The target is a winged helix-turn-helix domain-containing protein from an unclassified Mesorhizobium.

Target sequence: MNVSKVISSIRSKSQKERDTMRARANEALAKGSVEARQLLDALDQYEAEERQQRIDHASSLPRAQLVIEAFKGHPMTENERNVVQALLDNPGLTSTGLSDKLGWGGQIWHKNFGTLCKNRIGSLWPAPYAEERDADFYCGVLADLSADHRWTIKPEAAEGFAALGLRPAKTT

Starting nanobody, numbered sequentially along the chain: EVQLVESGGGLVQAGGSLRLFCAASGFTVSEYLMAWLRQAPGKRREWVALINYDGTIKYADSVKDRFTISRDNAKNTVSLQMNSLKPEDTAIYFCARHDSVLGPLWGQGTQVTVSS

Modelled complex:
Amino acid sequence: MNVSKVISSIRSKSQKERDTMRARANEALAKGSVEARQLLDALDQYEAEERQQRIDHASSLPRAQLVIEAFKGHPMTENERNVVQALLDNPGLTSTGLSDKLGWGGQIWHKNFGTLCKNRIGSLWPAPYAEERDADFYCGVLADLSADHRWTIKPEAAEGFAALGLRPAKTT
Amino acid sequence: EVQLVESGGGLVQAGGSLRLFCAASGFTVSEYLMAWLRQAPGKRREWVALINYDGTIKYADSVKDRFTISRDNAKNTVSLQMNSLKPEDTAIYFCARHDSVLGPLWGQGTQVTVSS
Repeated sequence: MNVSKVISSIRSKSQKERDTMRARANEALAKGSVEARQLLDALDQYEAEERQQRIDHASSLPRAQLVIEAFKGHPMTENERNVVQALLDNPGLTSTGLSDKLGWGGQIWHKNFGTLCKNRIGSLWPAPYAEERDADFYCGVLADLSADHRWTIKPEAAEGFAALGLRPAKTT
Repeated sequence: EVQLVESGGGLVQAGGSLRLFCAASGFTVSEYLMAWLRQAPGKRREWVALINYDGTIKYADSVKDRFTISRDNAKNTVSLQMNSLKPEDTAIYFCARHDSVLGPLWGQGTQVTVSS
């Protein structure tokens, strides 16, 4: 096995590909492969380096400025702007209420908002973890969700969007 | 060719002052968001002051009213005036250029040590 070439490729792989590499390395380790230990150690090192880089990035600027940079580096589509604007205009609505403002049915707003957050998470800060779902709560990086399922924009996110020219309209 | 070089660090007594300088080459400082960050022993690197291309200035709460960031476009430098220094200001100080597409570029850092 050419484990050195496999290790050198770790940085070019997707997260899904690295997960597959780890799973196969664990199987090979169970069968006594010494090279599998080397690959698992290299994967652990890569993940630790990536975690540290994200921590360093999250502290490199004030959060409002991180929002500005994230959305300048990955500009919003018209749909994404509408999703953000709906929240800015309507603090304290549910996902159903926000979806209705966009002419959508159901609870589609939070799925779209979560996706735009997820697509920029590397330029923001770590999302809160939802233990009930065993998954990251991507909407929670830019918005707060109340116990009665009502959404509000975080103050630093609102500040960042205002600097990008996206501000609340009048609400009644 | 693109480079940031910090200078002006040293040992200073609490209550004293220091001025840090950041010399940039290969780009124009007035075209970017420029920042000072610091890393104390055992802590993460964190921003302390920034000056944006439009002249907007922000400070971390821990240094507000004690530190002043400025830019000299003729010398292509950014500086940090640090007054009323405290032992907790002890850190390696880094100059950074931020770009929304390219990400941050760091200098090598300059050590500031504040003795009590």

Every structure and outcome here is a computed prediction, and no binding has been measured.

## Candidate 1: positions 33 and 52

With the binder swaps Leu33 to Phe and Asn52 to Val in place, predicted binding falls sharply. In the starting design, our baseline, Leu33 in CDR1 rests against the target's Gln65, which Asn52 in CDR2 only grazes. The candidate has no reliable pose, so added bulk and lost polarity are only possible causes. Neither swap is kept.

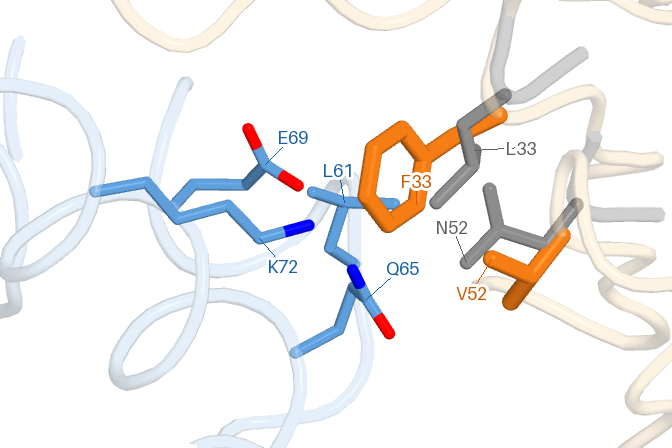
Leu33 to Phe and Asn52 to Val near target Leu61, Gln65, Glu69 and Lys72, with old side chains gray, new ones orange and target residues blue. Each close-up shows one of several predicted models, with close polar atoms joined by dashes; a bond that most other predictions lack is treated as absent in the text.

## Candidate 2: positions 50 and 98

The predicted effect of Leu50 to Ile and His98 to Gly is that binding gets much weaker. Leu50 in CDR2 lies against the target's Pro62, and His98 in CDR3 against its Leu61. Isoleucine branches closer to the backbone and glycine removes a side chain, so either could spoil this packing. The new pose is uncertain, and the baseline stands.

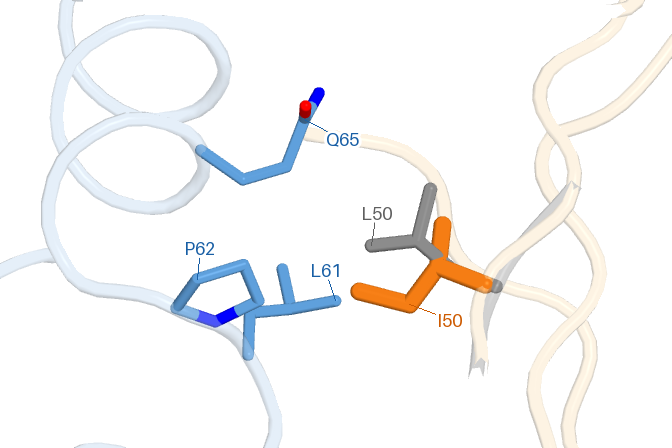
Leu50 to Ile, overlaid on the baseline pose, with target Leu61, Pro62 and Gln65.

## Candidate 3: positions 52 and 100

The variant with Asn52 to Ser and Ser100 to Asp is predicted to be less able to bind. Ser100 in CDR3 touches the target's Glu69 and Lys72, and its backbone hydrogen-bonds to Glu69. Aspartate might be repelled by that glutamate, but no dependable pose confirms this, and position 52 changes too. We drop both swaps.

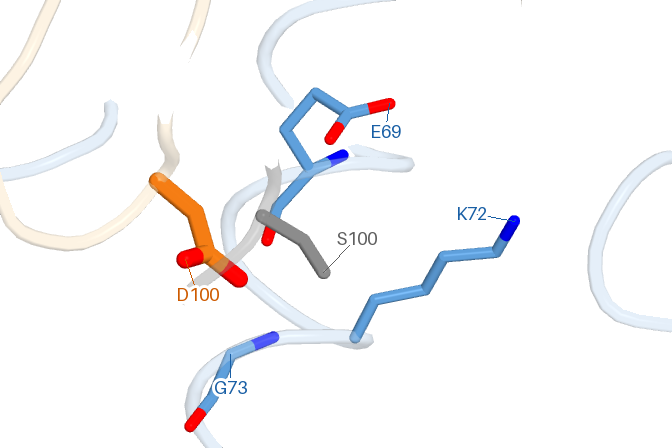
Ser100 to Asp, with target Glu69, Lys72 and Gly73.

## Candidate 4: positions 52 and 100

With Asn52 to Asp and Ser100 to Phe, modelled binding falls. One swap puts a charge near the target's Gln65, while the other brings a large ring to the spot serine fills beside Glu69 and Lys72. Crowding is plausible, though the binder cannot be placed with confidence. The baseline is unchanged.

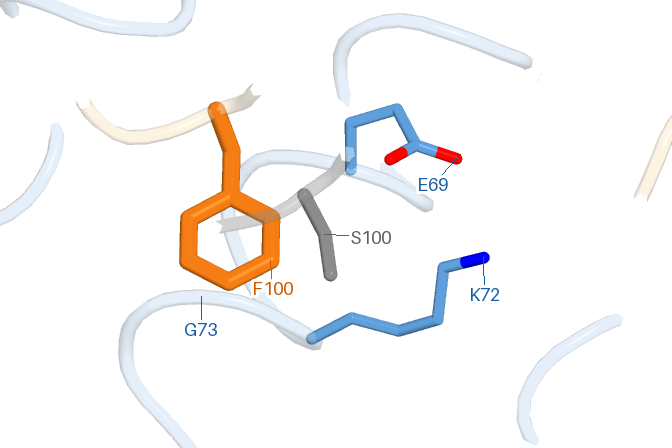
Ser100 to Phe, with target Glu69, Lys72 and Gly73.

## Candidate 5: positions 53 and 100

Tyr53 to Met with Ser100 to Asn is expected to weaken binding. Tyr53 in CDR2 hydrogen-bonds to the target's Lys72, using a hydroxyl that methionine lacks. Asparagine keeps position 100 polar but enlarges it. No clear pose emerges to separate these effects, and both swaps are set aside.

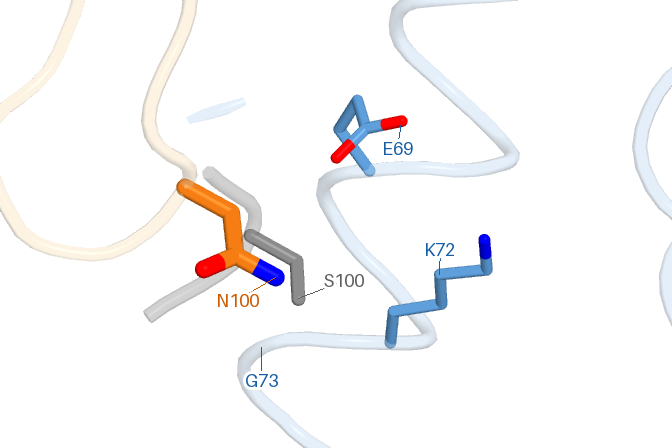
Ser100 to Asn, with target Glu69, Lys72 and Gly73.

## Candidate 6: positions 33 and 53

Leu33 to Glu and Tyr53 to Trp are predicted to leave the binder less able to bind. A charge replaces the nonpolar side chain against the target's Gln65, and a larger ring replaces the hydroxyl-bearing partner of Lys72. The resulting pose is too uncertain to interpret, and neither swap goes forward.

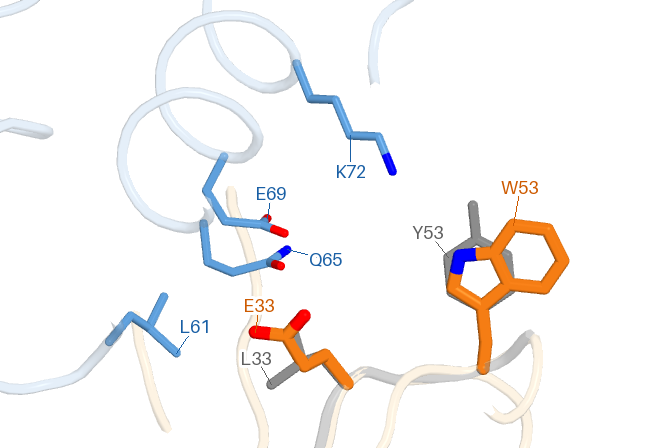
Leu33 to Glu and Tyr53 to Trp, overlaid on the baseline pose, with target Leu61, Gln65, Glu69 and Lys72.

## Candidate 7: position 98

With His98 to Asn alone, predicted binding falls steeply. Asparagine can mimic some of histidine's hydrogen bonding, but offers less surface to the target's Leu61. Although no trustworthy pose results, a lone swap lets us infer that this position matters, perhaps through its size or reach. His98 stays in the baseline.

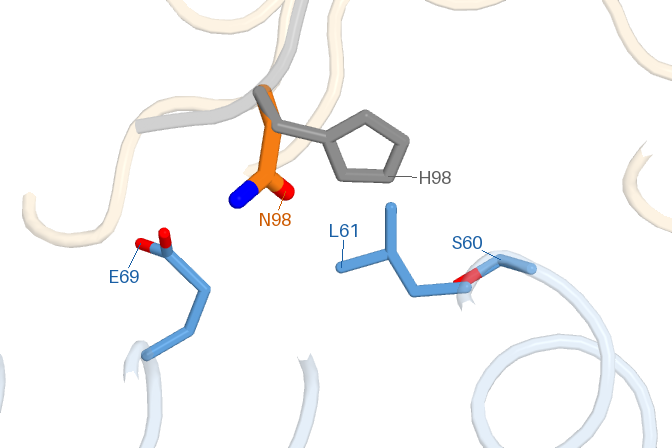
His98 to Asn, overlaid on the baseline pose, with target Ser60, Leu61 and Glu69.

## Candidate 8: positions 33 and 53

The computed effect of Leu33 to Tyr and Tyr53 to Val is that binding gets far weaker. Tyrosine needs more room than leucine beside the target's Gln65, and valine cannot preserve the hydrogen bond to Lys72. Without a settled pose, we cannot say which matters. Both are discarded.

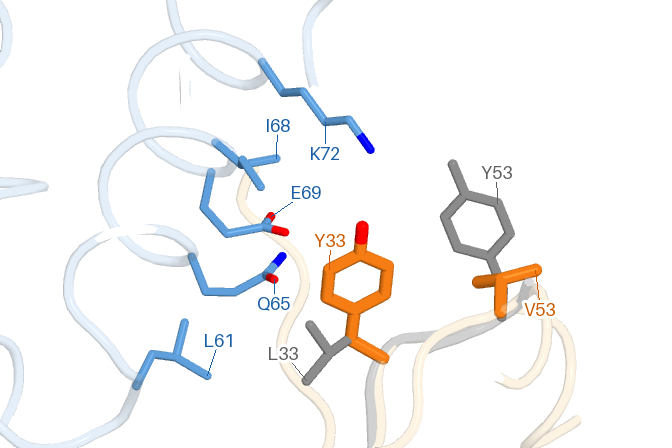
Leu33 to Tyr and Tyr53 to Val, overlaid on the baseline pose, with target Leu61, Gln65, Ile68, Glu69 and Lys72.

## Candidate 9: positions 58 and 103

The variant with Lys58 to Gln and Gly103 to Lys is predicted to be better able to bind. Position 58 in CDR2 gives up a salt bridge with the target's Glu159 and now only brushes Pro62 and Gln65. Position 103 in CDR3 has no lasting target contact before or after. These contacts do not explain the gain, but the salt bridge appears dispensable. Both swaps enter the baseline.

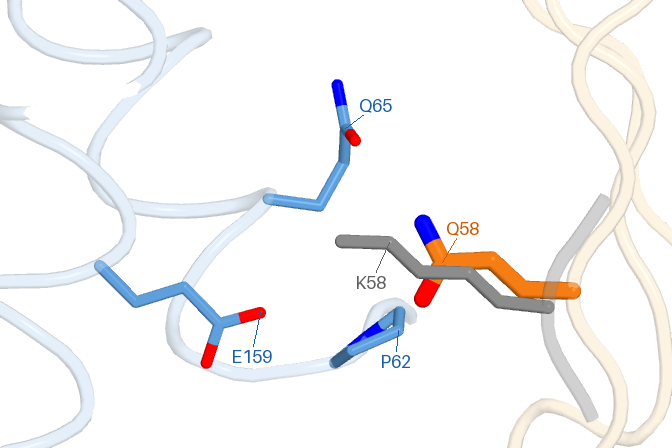
Lys58 to Gln, with target Pro62, Gln65 and Glu159.

## Candidate 10: position 98

With His98 to Arg in place, predicted binding rises. Arginine keeps the packing against the target's Leu61, hydrogen-bonds to Ser60, and lies against Glu69, forming a salt bridge with it. Its long stem suits the nonpolar neighbour while its positive tip suits the acid.

Elsewhere, the binder's Leu33 loses contact with Leu61, and Ser100 loses its backbone hydrogen bond to Glu69. The new interactions seem to outweigh these losses, and Arg98 joins the baseline.

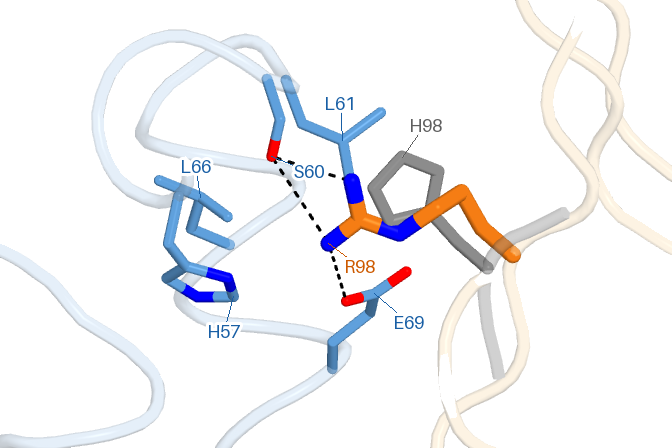
His98 to Arg, with target His57, Ser60, Leu61, Leu66 and Glu69.

## Candidate 11: positions 58 and 98

Gln58 to Leu with Arg98 to His is expected to make binding much weaker. Leu58 merely grazes the target's Pro62. His98 still meets Leu61 but loses arginine's bonds to Ser60 and Glu69. Hydrogen bonds return between binder Tyr53 and target Lys72, and between the Ser100 backbone and Glu69, without making up the difference. Losing arginine probably contributes, though Leu58 may too. The baseline holds.

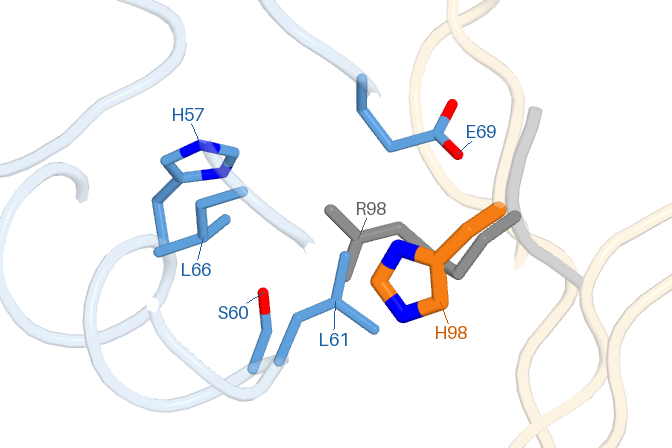
Arg98 to His, with target His57, Ser60, Leu61, Leu66 and Glu69.

## Candidate 12: positions 50 and 98

Leu50 to Ile and Arg98 to Asp are predicted to leave the binder far less able to bind. Aspartate is short and carries the same charge as the target's Glu69, so it cannot replace the salt bridge. Isoleucine also reshapes the side chain facing Pro62. The pose is unreliable, and we keep neither swap.

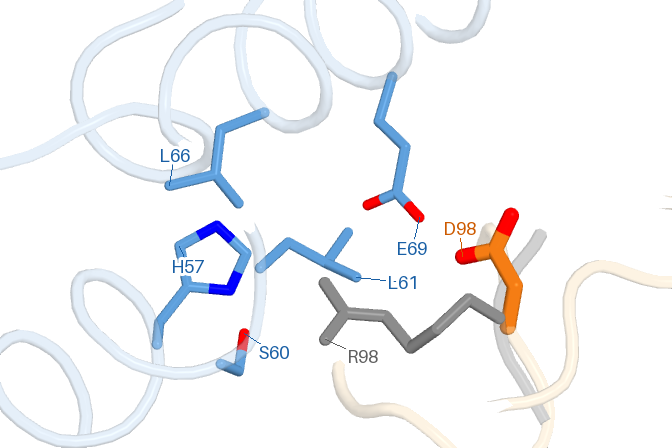
Arg98 to Asp, overlaid on the baseline pose, with target His57, Ser60, Leu61, Leu66 and Glu69.

## Candidate 13: positions 33 and 53

With Leu33 to Phe and Tyr53 to His, computed binding drops sharply. In this baseline Tyr53 hardly reaches the target's Lys72, which casts suspicion on the ring introduced beside Gln65. That fits the earlier aromatic swaps at position 33, but none is tested alone, and this candidate has no firm pose. The baseline stays.

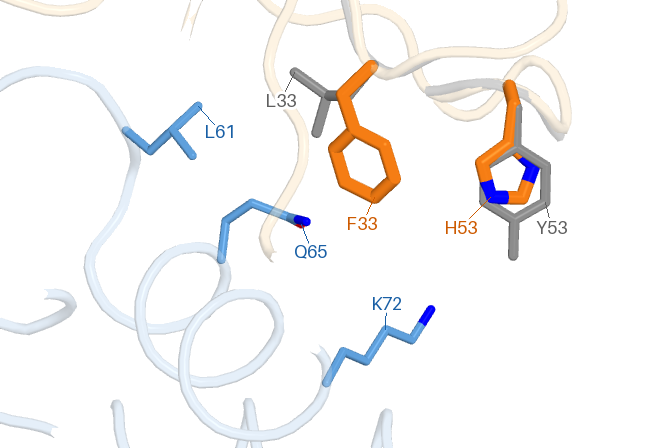
Leu33 to Phe and Tyr53 to His, overlaid on the baseline pose, with target Leu61, Gln65 and Lys72.

## Candidate 14: positions 58 and 101

The expected effect of Gln58 to Asn and Val101 to Ala is that binding gets neither stronger nor weaker. Gln58 skims the target's Pro62 and Gln65, and Val101 in CDR3 skims Gly73. The shorter replacements lose these touches, which apparently contribute little. The swaps are not carried forward.

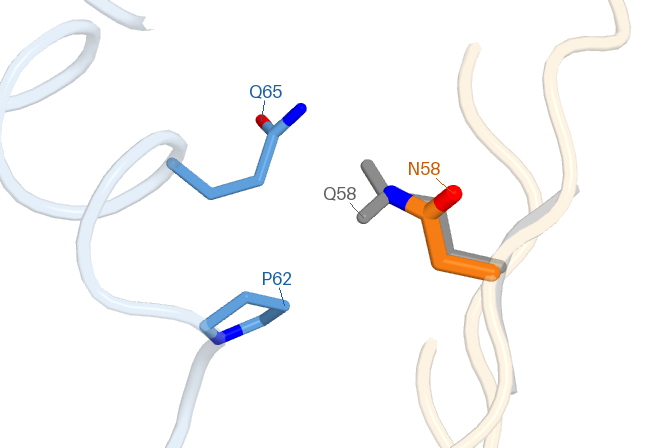
Gln58 to Asn, with target Pro62 and Gln65.

## Candidate 15: positions 33 and 100

The variant with Leu33 to Glu and Ser100 to Thr is predicted to be much less able to bind. Glutamate again replaces leucine at the target's Gln65, while threonine adds a methyl group where serine meets Glu69 and Lys72. No convincing pose shows whether charge or crowding is responsible. We retain Leu33 and Ser100.

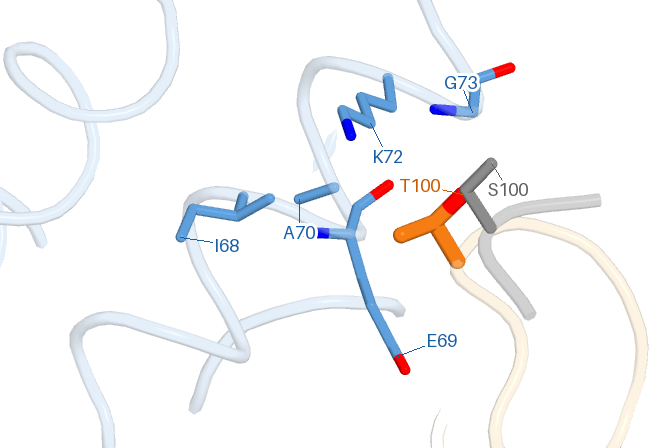
Ser100 to Thr, overlaid on the baseline pose, with target Ile68, Glu69, Ala70, Lys72 and Gly73.

## Candidate 16: positions 33 and 50

With Leu33 to Gly and Leu50 to Phe, modelled binding falls. Gly33 loses touch with the target, while Phe50 spreads beyond Pro62 onto Leu61 and Gln65. The binder also gains hydrogen bonds from Trp47 to the Leu61 backbone, Asn52 to Gln65, and Tyr53 to Lys72. More contacts need not mean a better design: the gap or flexibility left by glycine may cost more than they repay. The baseline is kept.

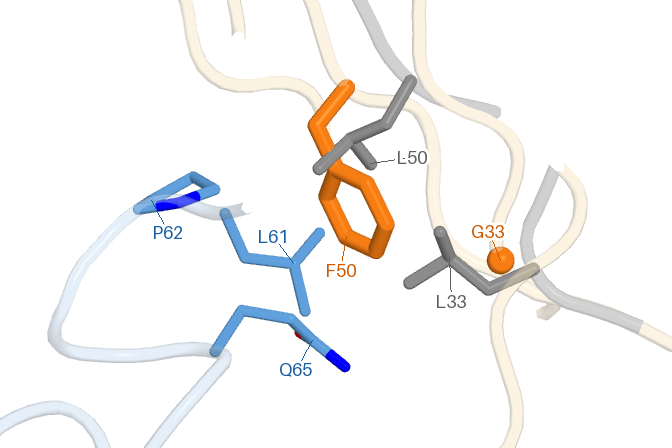
Leu50 to Phe and Leu33 to Gly, with target Leu61, Pro62 and Gln65.

## Candidate 17: positions 53 and 101

Tyr53 to Thr with Val101 to Lys is expected to strengthen binding. Thr53 gives up tyrosine's faint contact with the target's Lys72. Lys101 lightly touches Lys72 as well as Gly73, which valine already brushed. Such marginal contacts do not account for the gain, and neither swap can take the credit alone. Both pass into the baseline.

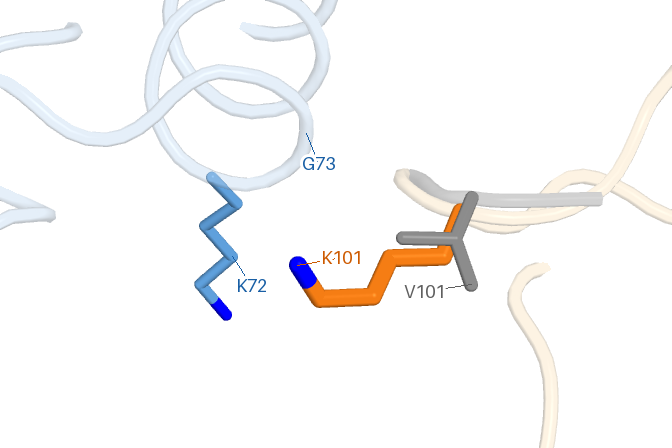
Val101 to Lys, with target Lys72 and Gly73.

## Candidate 18: positions 98 and 100

Arg98 to Gly and Ser100 to Asn are predicted to leave the binder far less able to bind. Glycine removes the side chain linking the target's Ser60, Leu61 and Glu69, and asparagine enlarges the residue beside Lys72. The pose is doubtful, but the loss fits the other replacements of Arg98. Neither swap is adopted.

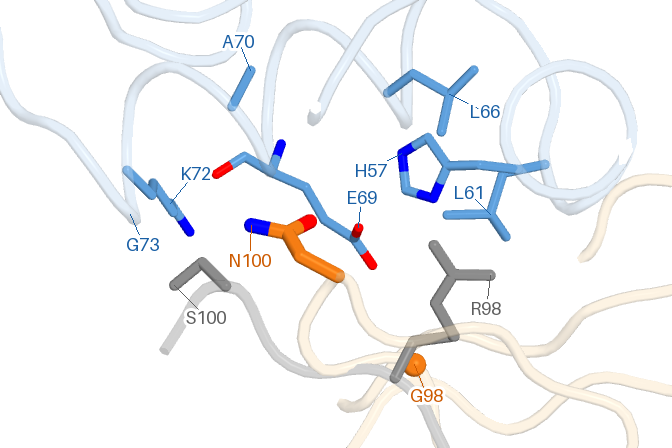
Ser100 to Asn and Arg98 to Gly, overlaid on the baseline pose, with target His57, Leu61, Leu66, Glu69, Ala70, Lys72 and Gly73.

## What the target wants

The best design is candidate 17, carrying Tyr53 to Thr, Lys58 to Gln, His98 to Arg, Val101 to Lys and Gly103 to Lys. It is predicted to bind far better than the start, with moderate confidence in its interface.

Final sequence: EVQLVESGGGLVQAGGSLRLFCAASGFTVSEYLMAWLRQAPGKRREWVALINTDGTIQYADSVKDRFTISRDNAKNTVSLQMNSLKPEDTAIYFCARRDSKLKPLWGQGTQVTVSS

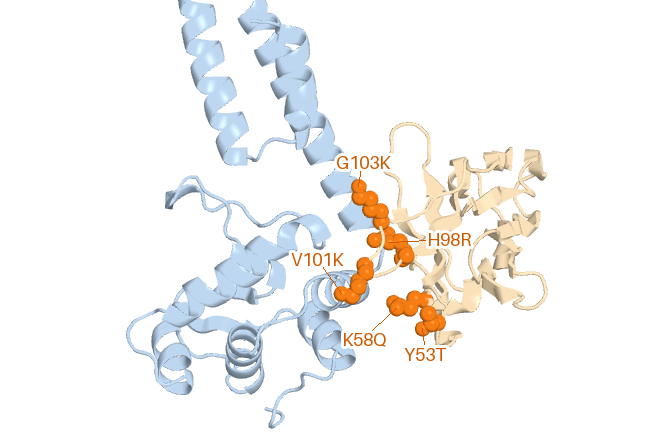
The whole final complex, with the target pale blue, the binder pale orange and side chains that differ from the start as orange spheres.

The binder's framework carries much of the modelled interface, although no swap tests it. Leu37 rests on the target's Ser60, and Arg44 on Ile55 and Ser59. The backbones of Arg45 and Trp47 hydrogen-bond to Ser59, and the Trp47 ring covers Ser60, Leu61 and Pro62.

In the loops, the predictions most clearly favor a long, positive side chain at position 98, where arginine lies along the target's Leu61 and reaches Ser60 and Glu69. They also favor keeping nonpolar Leu50 against Pro62, small Ser100 against Glu69 and Lys72, and Leu33, though it is not a main contact in the final model. Those preferences are less certain because they rest on paired swaps.

Positions 53, 58, 101 and 103 make little direct contact in the final design, and their predicted benefits come only in pairs. The predictions argue against short or acidic residues at 98 and, more tentatively, against rings, acid or glycine at 33 and anything larger than serine at 100.